The target, a DUF5348 domain-containing protein: MKIKFKSEYHMNEFAGINLGWSSHNKDLTLRYGMNPFEVEVDVTGWWWDTVDGDFTIHKAGEGIYFEIVVAS

The starting binder, an antibody Fv: VH: EVQLVESGAEVKKPGSSVKVSCKASGYTFTHYYIHWVRQAPGQGLEWMGGIFARYGSTYYAQKFQGRVTITADESTSTAYMELSSLRSEDTAVYYCARGHPRVFSQFDVWGQGTTVTVSS VL: QSALTQPASVSGSLGQSVTISCTGTSSDVGHLTSVSWYQQHPGKAPNLMIYEEYRALGVSNRFSGSKSGNTASLTISGLQAEDEADYYCSSLAGIYTVVFGGGTKLTVL

Predicted starting complex, target first:
Amino acid sequence: MKIKFKSEYHMNEFAGINLGWSSHNKDLTLRYGMNPFEVEVDVTGWWWDTVDGDFTIHKAGEGIYFEIVVAS
Amino acid sequence: EVQLVESGAEVKKPGSSVKVSCKASGYTFTHYYIHWVRQAPGQGLEWMGGIFARYGSTYYAQKFQGRVTITADESTSTAYMELSSLRSEDTAVYYCARGHPRVFSQFDVWGQGTTVTVSS
Amino acid sequence: QSALTQPASVSGSLGQSVTISCTGTSSDVGHLTSVSWYQQHPGKAPNLMIYEEYRALGVSNRFSGSKSGNTASLTISGLQAEDEADYYCSSLAGIYTVVFGGGTKLTVL
């Protein structure tokens, strides 16, 4: 499944979400920018894992920053 | 297919050390924590510590600080927990568990457990 | 100094509902954060069932998690024999410390 940030505003908001000890979300935005990227649902069903294995997104809490890219 | 397989059971004398291994497969080892949780017979779960293999960062419960050493070997996708100065109250099942990189306390895959018996 | 308090045991009859509480005590735990629930059958490793209010894949909708103030709750409805197990909550204590509750033995009558 491919996803992308809804807008630069949403991307910047997502980059600011951290636990104070992690650059995870910022590094994700630097990796992909506004470009589509592929994710898979993890073993728990709670996370979108990037297929390159580097990042993970909380579906329920962080999914609102992304849109699904529909292939034509 | 995500699996954690621990080393076999051990019988140890008081004052010795034990080193338990945890071999990971089916995922990128460096992107998740490995935690160690023990359970004495008839007792509850007790978190001992964890490691984030990407950076080699280690975290220890205060109770075990100074007695436990957690390490990881990225080339073999294996974590280790070594507990020193063993006492009879260290008799327990020792579990490794995979910790989520975004939620430190979320242990989504567990090893089968390693029984360590400390007796004279 | 347990940071999370669970009842030692709860019981319920087949088809009924039970609730298992998990209460954070004071400053070292703070408010409950990142609460998870684990089920453990005898001789087996624990299984992650619930994170906050979310069920893991394959977990029956008879299981639900909730939180109010310093108390998280696991509710099991429509009790079945296989629900008889030990249940543990976990939470962060500070930033890089995990604590488990003492565990609750569920008996199905």
């Amino acid at each position: 499944m491919k996803i992308k940030f809804k807008s630069e505003y949403h991307m910047n908001e997502f980059a600011g979400i951290n636990l104070g000890w992690s650059s995870h979300n910022k590094d994700l935005t630097l990796r992909y920018g506004m470009n589509p990227f592929e994710v898979e649902v993890d073993v728990t069903g709670w996370w979108w894992d990037t297929v390159d294995g580097d990042f993970t997104i909380h579906k329920a809490g962080e999914g609102i920053y992304f849109e699904i890219v529909v292939a034509s | 297919e995500v699996q954690l397989v621990e080393s076999g059971a051990e019988v140890k004398k008081p004052g010795s050390s034990v080193k338990v291994s945890c071999k990971a497969s089916g995922y990128t080892f460096t992107h998740y924590y490995i935690h160690w949780v023990r359970q004495a017979p008839g007792q509850g779960l007790e978190w001992m510590g964890g490691i984030f293999a990407r950076y080699g960062s280690t975290y220890y419960a205060q109770k075990f600080q100074g007695r436990v050493t957690i390490t990881a070997d990225e080339s073999t996708s294996t974590a280790y927990m070594e507990l020193s100065s063993l006492r009879s109250e260290d008799t327990a099942v020792y579990y490794c568990a995979r910790g989520h990189p975004r939620v430190f306390s979320q242990f989504d895959v567990w090893g089968q457990g390693t029984t360590v018996t400390v007796s004279s | 100094q347990s940071a999370l308090t669970q009842p030692a045991s709860v019981s319920g009859s087949l088809g009924q509902s039970v609730t298992i509480s998990c209460t954070g005590t004071s400053s070292d735990v703070g408010h409950l954060t990142s609460v998870s629930w684990y089920q453990q059958h005898p001789g087996k490793a624990p299984n992650l069932m619930i994170y906050e209010e979310y069920r893991a894949l394959g977990v029956s909708n008879r299981f639900s998690g909730s939180k109010s103030g310093n108390t998280a709750s696991l509710t099991i409805s429509g009790l079945q024999a296989e629900d008889e197990a030990d249940y543990y909550c976990s939470s962060l204590a500070g930033i890089y410390t995990v604590v488990f509750g003492g565990g609750t033995k569920l008996t199905v009558l």

The site combines aromatic side chains, notably Trp21, Trp46 and Trp47, with acidic ones such as Asp42, Asp49, Asp54 and Glu62. At the outset, heavy CDR3 lies against Trp47 and Thr56, light CDR2 and its neighbours surround Trp46, and light CDR3 meets Trp21.

Binder residues are marked heavy or light, and all others belong to the target. Numbering is sequential along each chain. Every structure and effect described here is computed, and none is measured. Each candidate is made from and compared with the reference, the best design so far.

The first candidate changes heavy His100 to Asn and light Tyr54 to Ile. The histidine rests on Trp47 and Thr56, and the tyrosine on Trp46, His58 and Ala60. What this does to predicted binding is reduce it, so the starting design stays. No reliable pose emerges to show which change is responsible.

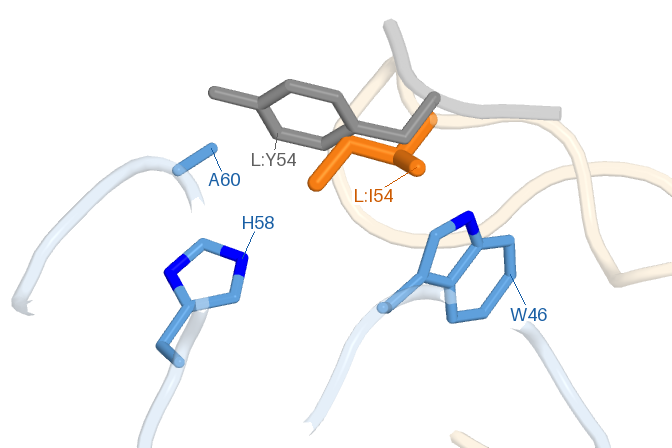
Light Tyr54 (gray) to Ile (orange), laid onto the earlier pose beside target Trp46, His58 and Ala60 (blue). Throughout, dashed lines are the polar contacts of just the one model drawn; only those that persist from model to model count as bonds in the text.

Next, heavy Tyr32, Phe52 and Pro101 all change to Arg, and heavy Arg102 to Lys. The first three make little or no contact, while the arginine engages His24, Trp47, Thr56 and Glu62. With these changes, engagement is predicted to be enhanced, and all four enter the reference. Heavy Arg32 forms a salt bridge with Asp49, and heavy Arg52 with Asp54. Heavy Arg101 hydrogen-bonds to the backbone of Thr50, Gly53 and Phe55, and heavy Lys102 keeps the Glu62 bridge while reaching Asn25. Matching an acidic surface with positive charge probably explains the gain, though no single change can claim it.

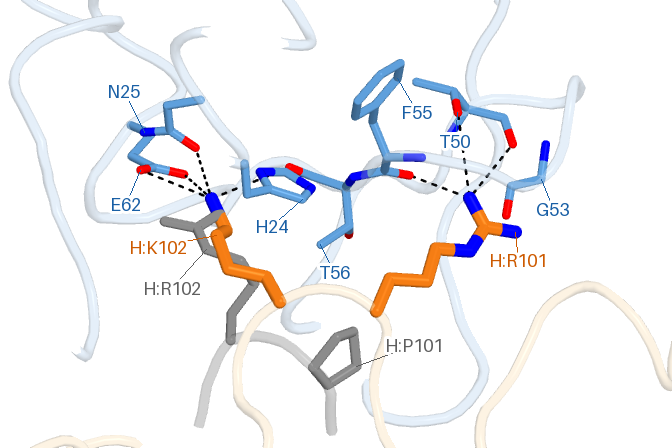
Heavy Arg102 to Lys and Pro101 to Arg, with target His24, Asn25, Thr50, Gly53, Phe55, Thr56 and Glu62.

The binder is then altered by heavy His31 to Tyr and light Leu57 to Ser. The histidine touches Gly53, and the leucine lies along Thr44 and Gly45, with a backbone hydrogen bond to Thr44. The modelled grip is kept as it was, and so is the reference. The tyrosine adds contact with Asp52 while the serine lets go, so the effects may cancel or may both be small.

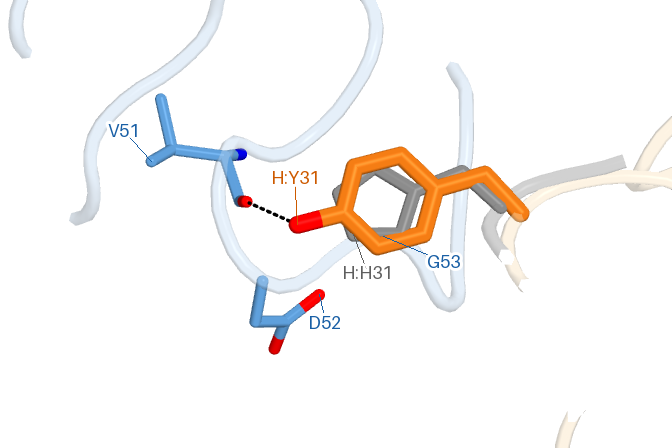
Heavy His31 to Tyr, with target Val51, Asp52 and Gly53.

Heavy Gln106 to Asp replaces an amide that lies against Trp46 and Trp47 and hydrogen-bonds to the latter. In a word, the prediction is worse, and the glutamine stays. The aspartate touches only Trp47, without the hydrogen bond, and heavy His100 also loses its bond to that ring. A carboxylate is costly to strip of water and probably suits this aromatic patch on an acidic target poorly.

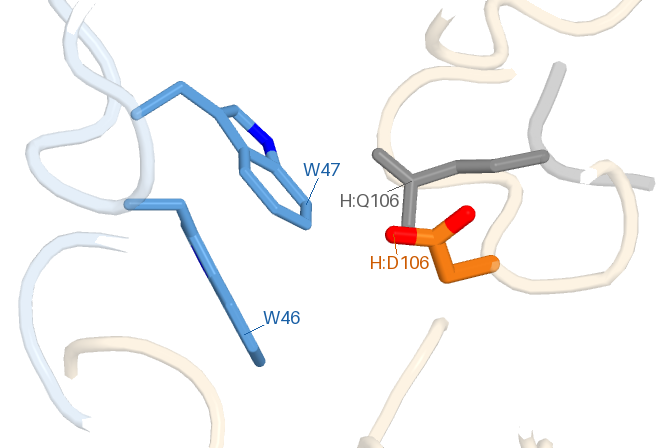
Heavy Gln106 to Asp, with target Trp46 and Trp47.

Another candidate pairs heavy Arg101 to Tyr with light Ser34 to Tyr. The arginine bonds to Thr50, Gly53 and Phe55, whereas the serine only grazes Leu19. The predicted outcome is essentially no change in affinity, and neither is adopted. Heavy Tyr101 retains only contact with Gly53, and light Tyr34 meets Asn18. Either the arginine's hydrogen bonds are worth less than they look, or the new light-chain contact compensates.

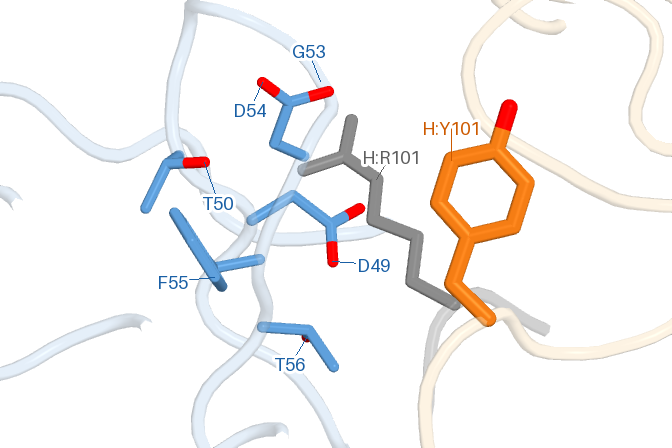
Heavy Arg101 to Tyr, with target Asp49, Thr50 and Gly53 through Thr56.

Heavy His31 to Leu and heavy Arg101 to Asn replace two residues that converge on Gly53. Carrying both, the modelled complex appears far less stable than the reference, which stands. There is no dependable pose to explain this. Each position has accepted tyrosine in a neutral candidate, so these smaller side chains may support the target loop less well.

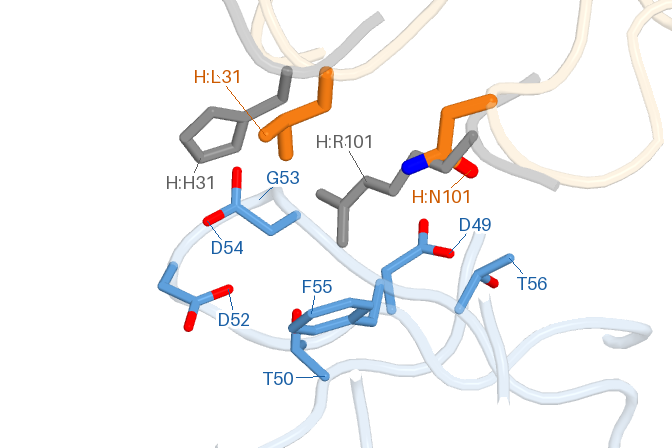
Heavy Arg101 to Asn and His31 to Leu, with target Asp49, Thr50 and Asp52 through Thr56.

Heavy Lys102 to Arg comes with light Ile95 to Met. The lysine contacts Leu19, His24, Asn25, Thr56 and Glu62, and the isoleucine touches Ser22. What the pair does to predicted binding is essentially nothing, leaving the reference unchanged. The methionine moves to Trp21, and the arginine loses the hydrogen bonds to Asn25 and Thr56 but still pairs with Glu62. That charge pairing may be what matters most here.

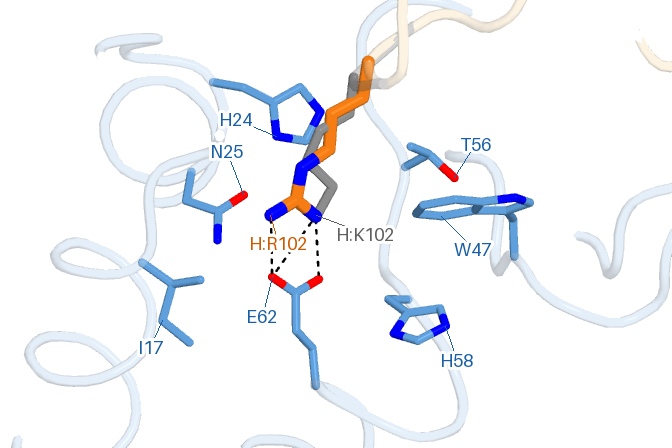
Heavy Lys102 to Arg, with target residues including His24, Asn25, Thr56 and Glu62.

Heavy His100 to Asn returns, now with light Ala56 to Phe. The histidine hydrogen-bonds to Trp47 and touches Thr56, and the alanine sits against Trp46. If the binder takes on both, its engagement is expected to be enhanced, and they are carried forward. The asparagine still touches Trp47 and Thr56, the phenylalanine offers Trp46 a larger surface, and heavy Arg98 gains a salt bridge to Asp42. The ring and the bridge may both contribute. The result also casts suspicion on light Tyr54 to Ile in the first candidate, although the surrounding design differs.

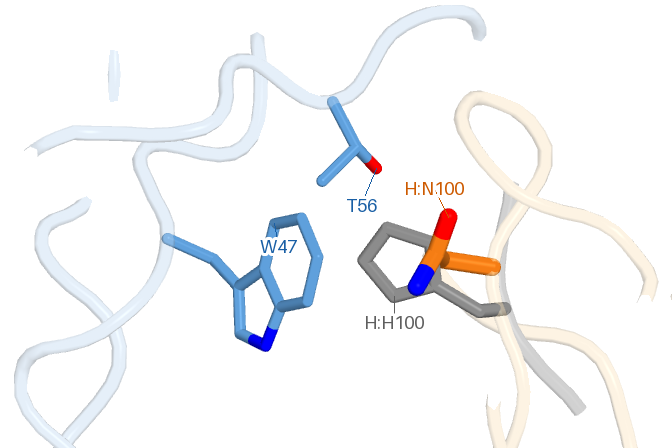
Heavy His100 to Asn, with target Trp47 and Thr56.

Heavy Arg54, which hydrogen-bonds to the backbone of Asp52, is next changed to Lys. The predicted grip is thereby tightened, and this becomes the reference. The lysine keeps that bond, settles against Gly53 and forms a salt bridge with target Asp54. Since the charge is the same, the compact amine probably fits this loop better than the broad guanidinium group.

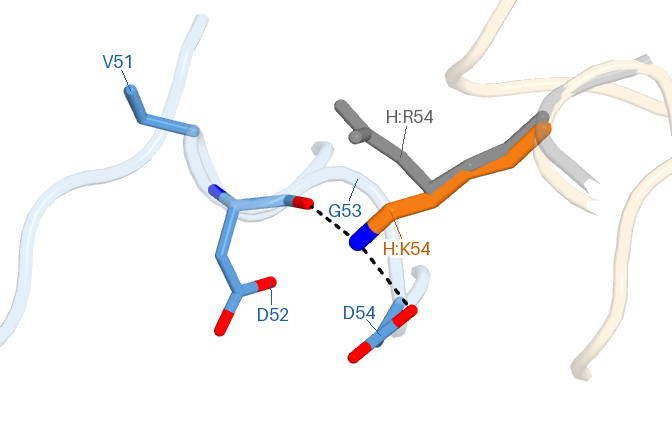
Heavy Arg54 to Lys, with target Val51, Asp52, Gly53 and Asp54.

Heavy Gln106 to Ile and light Leu57 to Pro replace residues that now touch Trp47 and Thr44, respectively. Summed up in a word, predicted binding is better, and both are kept. The isoleucine stays on Trp47, the proline lies against Trp46, and light Thr33 gains a hydrogen bond to Trp21. Compact nonpolar side chains plausibly suit the tryptophans, but their contributions cannot be separated.

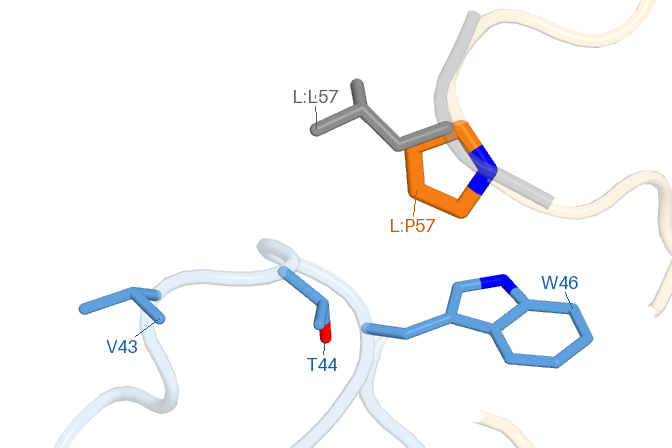
Light Leu57 to Pro, with target Val43, Thr44 and Trp46.

Heavy Lys102 to Arg and light Phe56 to Ala restore two starting residues. The lysine meets His24, Thr56 and Glu62, and the phenylalanine Thr44 and Trp46. The prediction is about the same affinity, so the reference holds. The arginine keeps the Glu62 bridge and adds a bond to Asn25, while the alanine retains only Trp46. The phenyl ring thus seems dispensable, at least alongside this arginine.

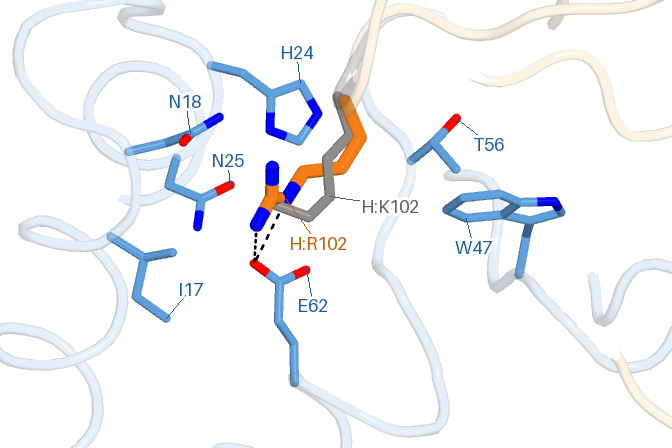
Heavy Lys102 to Arg, with target residues including His24, Asn25, Trp47, Thr56 and Glu62.

A broader candidate changes heavy Arg52 to Gly, heavy Arg98 to Leu, light Tyr51 to Thr and light Phe56 to Leu. The arginines pair with Asp54 and Asp42, and both rings lean on Trp46, the tyrosine also on His58. Carrying these changes, the complex appears far less stable in the prediction, and they are dropped. Both salt bridges vanish and the threonine scarcely reaches the target, though light Leu56 still meets Trp46. Lost charge pairing and thinner aromatic packing probably share the blame.

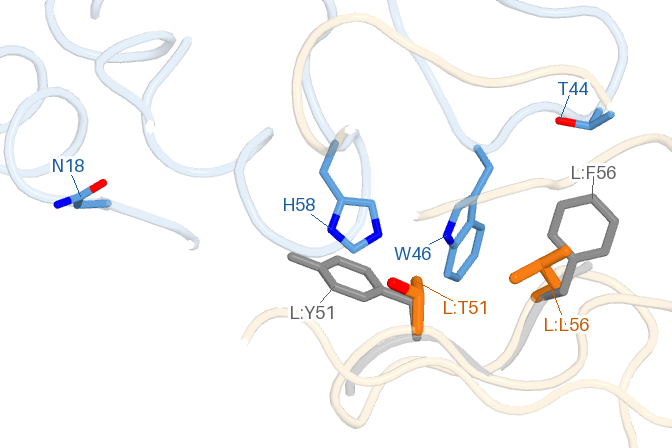
Light Tyr51 to Thr and Phe56 to Leu, with target Asn18, Thr44, Trp46 and His58.

Heavy Lys54 to Leu and heavy Ile106 to Phe alter, respectively, a partner of Asp52 and Asp54 and a neighbour of Trp47. Their effect on computed binding is to reduce it greatly, and the reference stays. The leucine merely touches Gly53. The phenylalanine reaches Trp46 and Trp47, but heavy Asn100 loses its packing on Trp47, heavy Asp108 its hydrogen bond there, and light Leu48 its contact with Trp46. The missing charge, crowding by the ring, or both could be responsible.

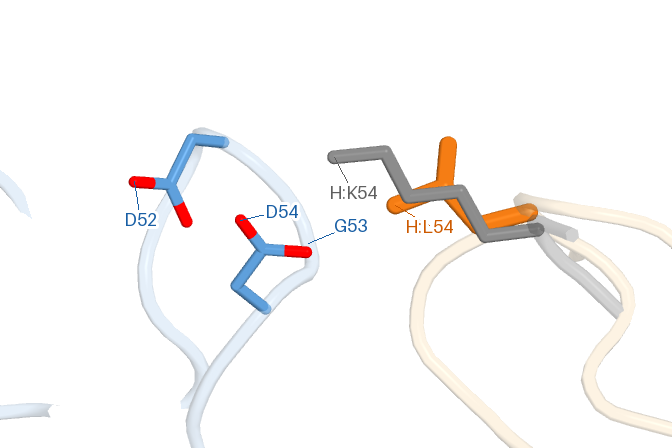
Heavy Lys54 to Leu, with target Asp52, Gly53 and Asp54.

Heavy Lys102 to Pro is combined with light Tyr51 to Val, light Pro57 to Ala and light Leu92 to Ile. The lysine pairs with Glu62, the tyrosine and proline flank Trp46, and the leucine touches Trp21. With this set, engagement is predicted to be severely impaired, and none is kept. Heavy Pro102 touches only His24 and light Val51 loses hold of the target, while light Ala57 stays on Trp46 and light Ile92 shifts to Gly20. The lost Glu62 bridge and tyrosine ring are the likeliest causes, though neither is isolated.

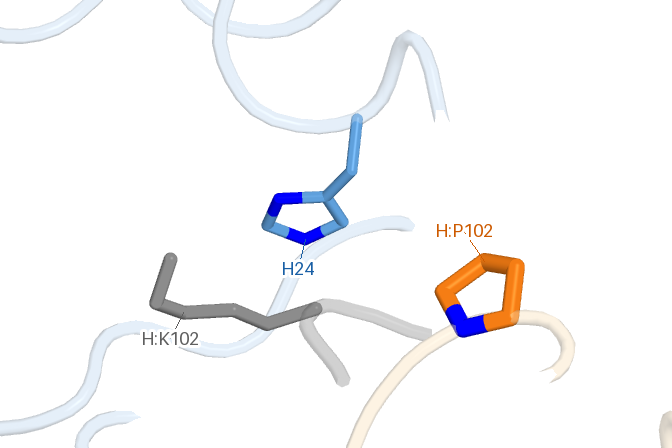
Heavy Lys102 to Pro beside target His24, with the old binder laid onto the new pose.

Heavy Arg98 to Asn and light Gly94 to Thr change a salt-bridge partner of Asp42 and a residue that only brushes Trp21. The modelled grip is thereby greatly loosened, and the reference is retained. The asparagine makes no lasting contact, the threonine remains marginal, and heavy Arg101 trades its bridge with Asp27 for one with Asp49. Losing the Asp42 pairing is a plausible cause, although replacing glycine could also strain light CDR3.

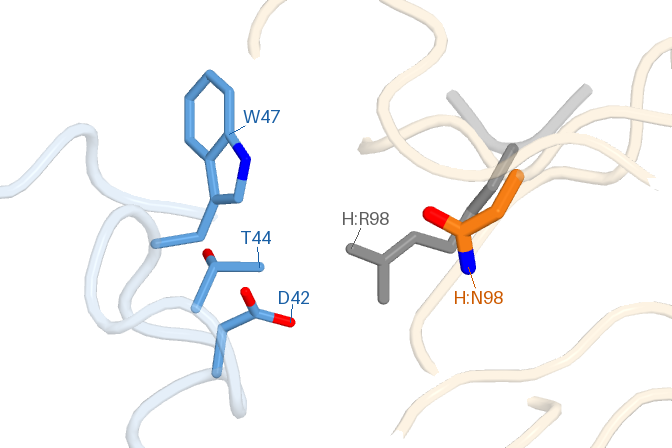
Heavy Arg98 to Asn, with target Asp42, Thr44 and Trp47.

The best design overall carries heavy Tyr32 to Arg, Phe52 to Arg, Arg54 to Lys, His100 to Asn, Pro101 to Arg, Arg102 to Lys and Gln106 to Ile, together with light Ala56 to Phe and Leu57 to Pro. Its interface is confidently modelled, and it is predicted to bind far better than the start.

Its sequence: VH: EVQLVESGAEVKKPGSSVKVSCKASGYTFTHRYIHWVRQAPGQGLEWMGGIRAKYGSTYYAQKFQGRVTITADESTSTAYMELSSLRSEDTAVYYCARGNRKVFSIFDVWGQGTTVTVSS VL: QSALTQPASVSGSLGQSVTISCTGTSSDVGHLTSVSWYQQHPGKAPNLMIYEEYRFPGVSNRFSGSKSGNTASLTISGLQAEDEADYYCSSLAGIYTVVFGGGTKLTVL

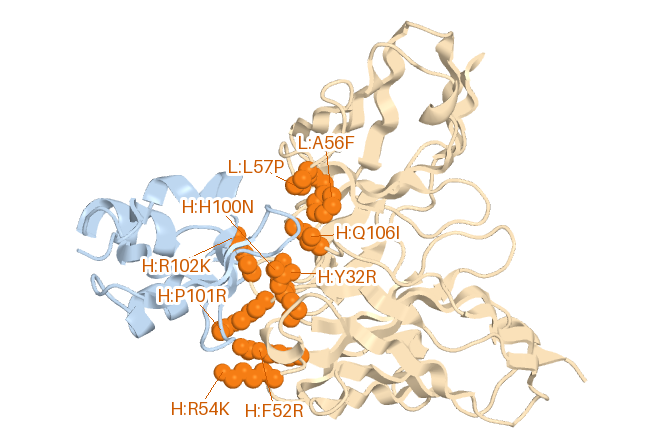
The whole final complex, with the target pale blue, the binder pale orange and side chains that differ from the start as orange spheres.

Against this target, the predictions favor positive charge facing the acidic residues: Arg at heavy 32 and 98 for Asp49 and Asp42, Arg at heavy 52 and Lys at heavy 54 for Asp54, and Lys or Arg at heavy 102 for Glu62. Heavy Arg101 reaches Asp27, though tyrosine there appears tolerable in one pairing. Around the tryptophans they favor close, uncharged packing, with Asn at heavy 100 and Ile at heavy 106 on Trp47, Tyr at light 51 and 54 across Trp46 and His58, and Pro at light 57 and Phe or Ala at light 56 on Trp46. They disfavor Asp at heavy 106 and, on the evidence of combined changes, removing the salt bridges, shrinking those light-chain tyrosines or crowding Trp47 with a bulky ring.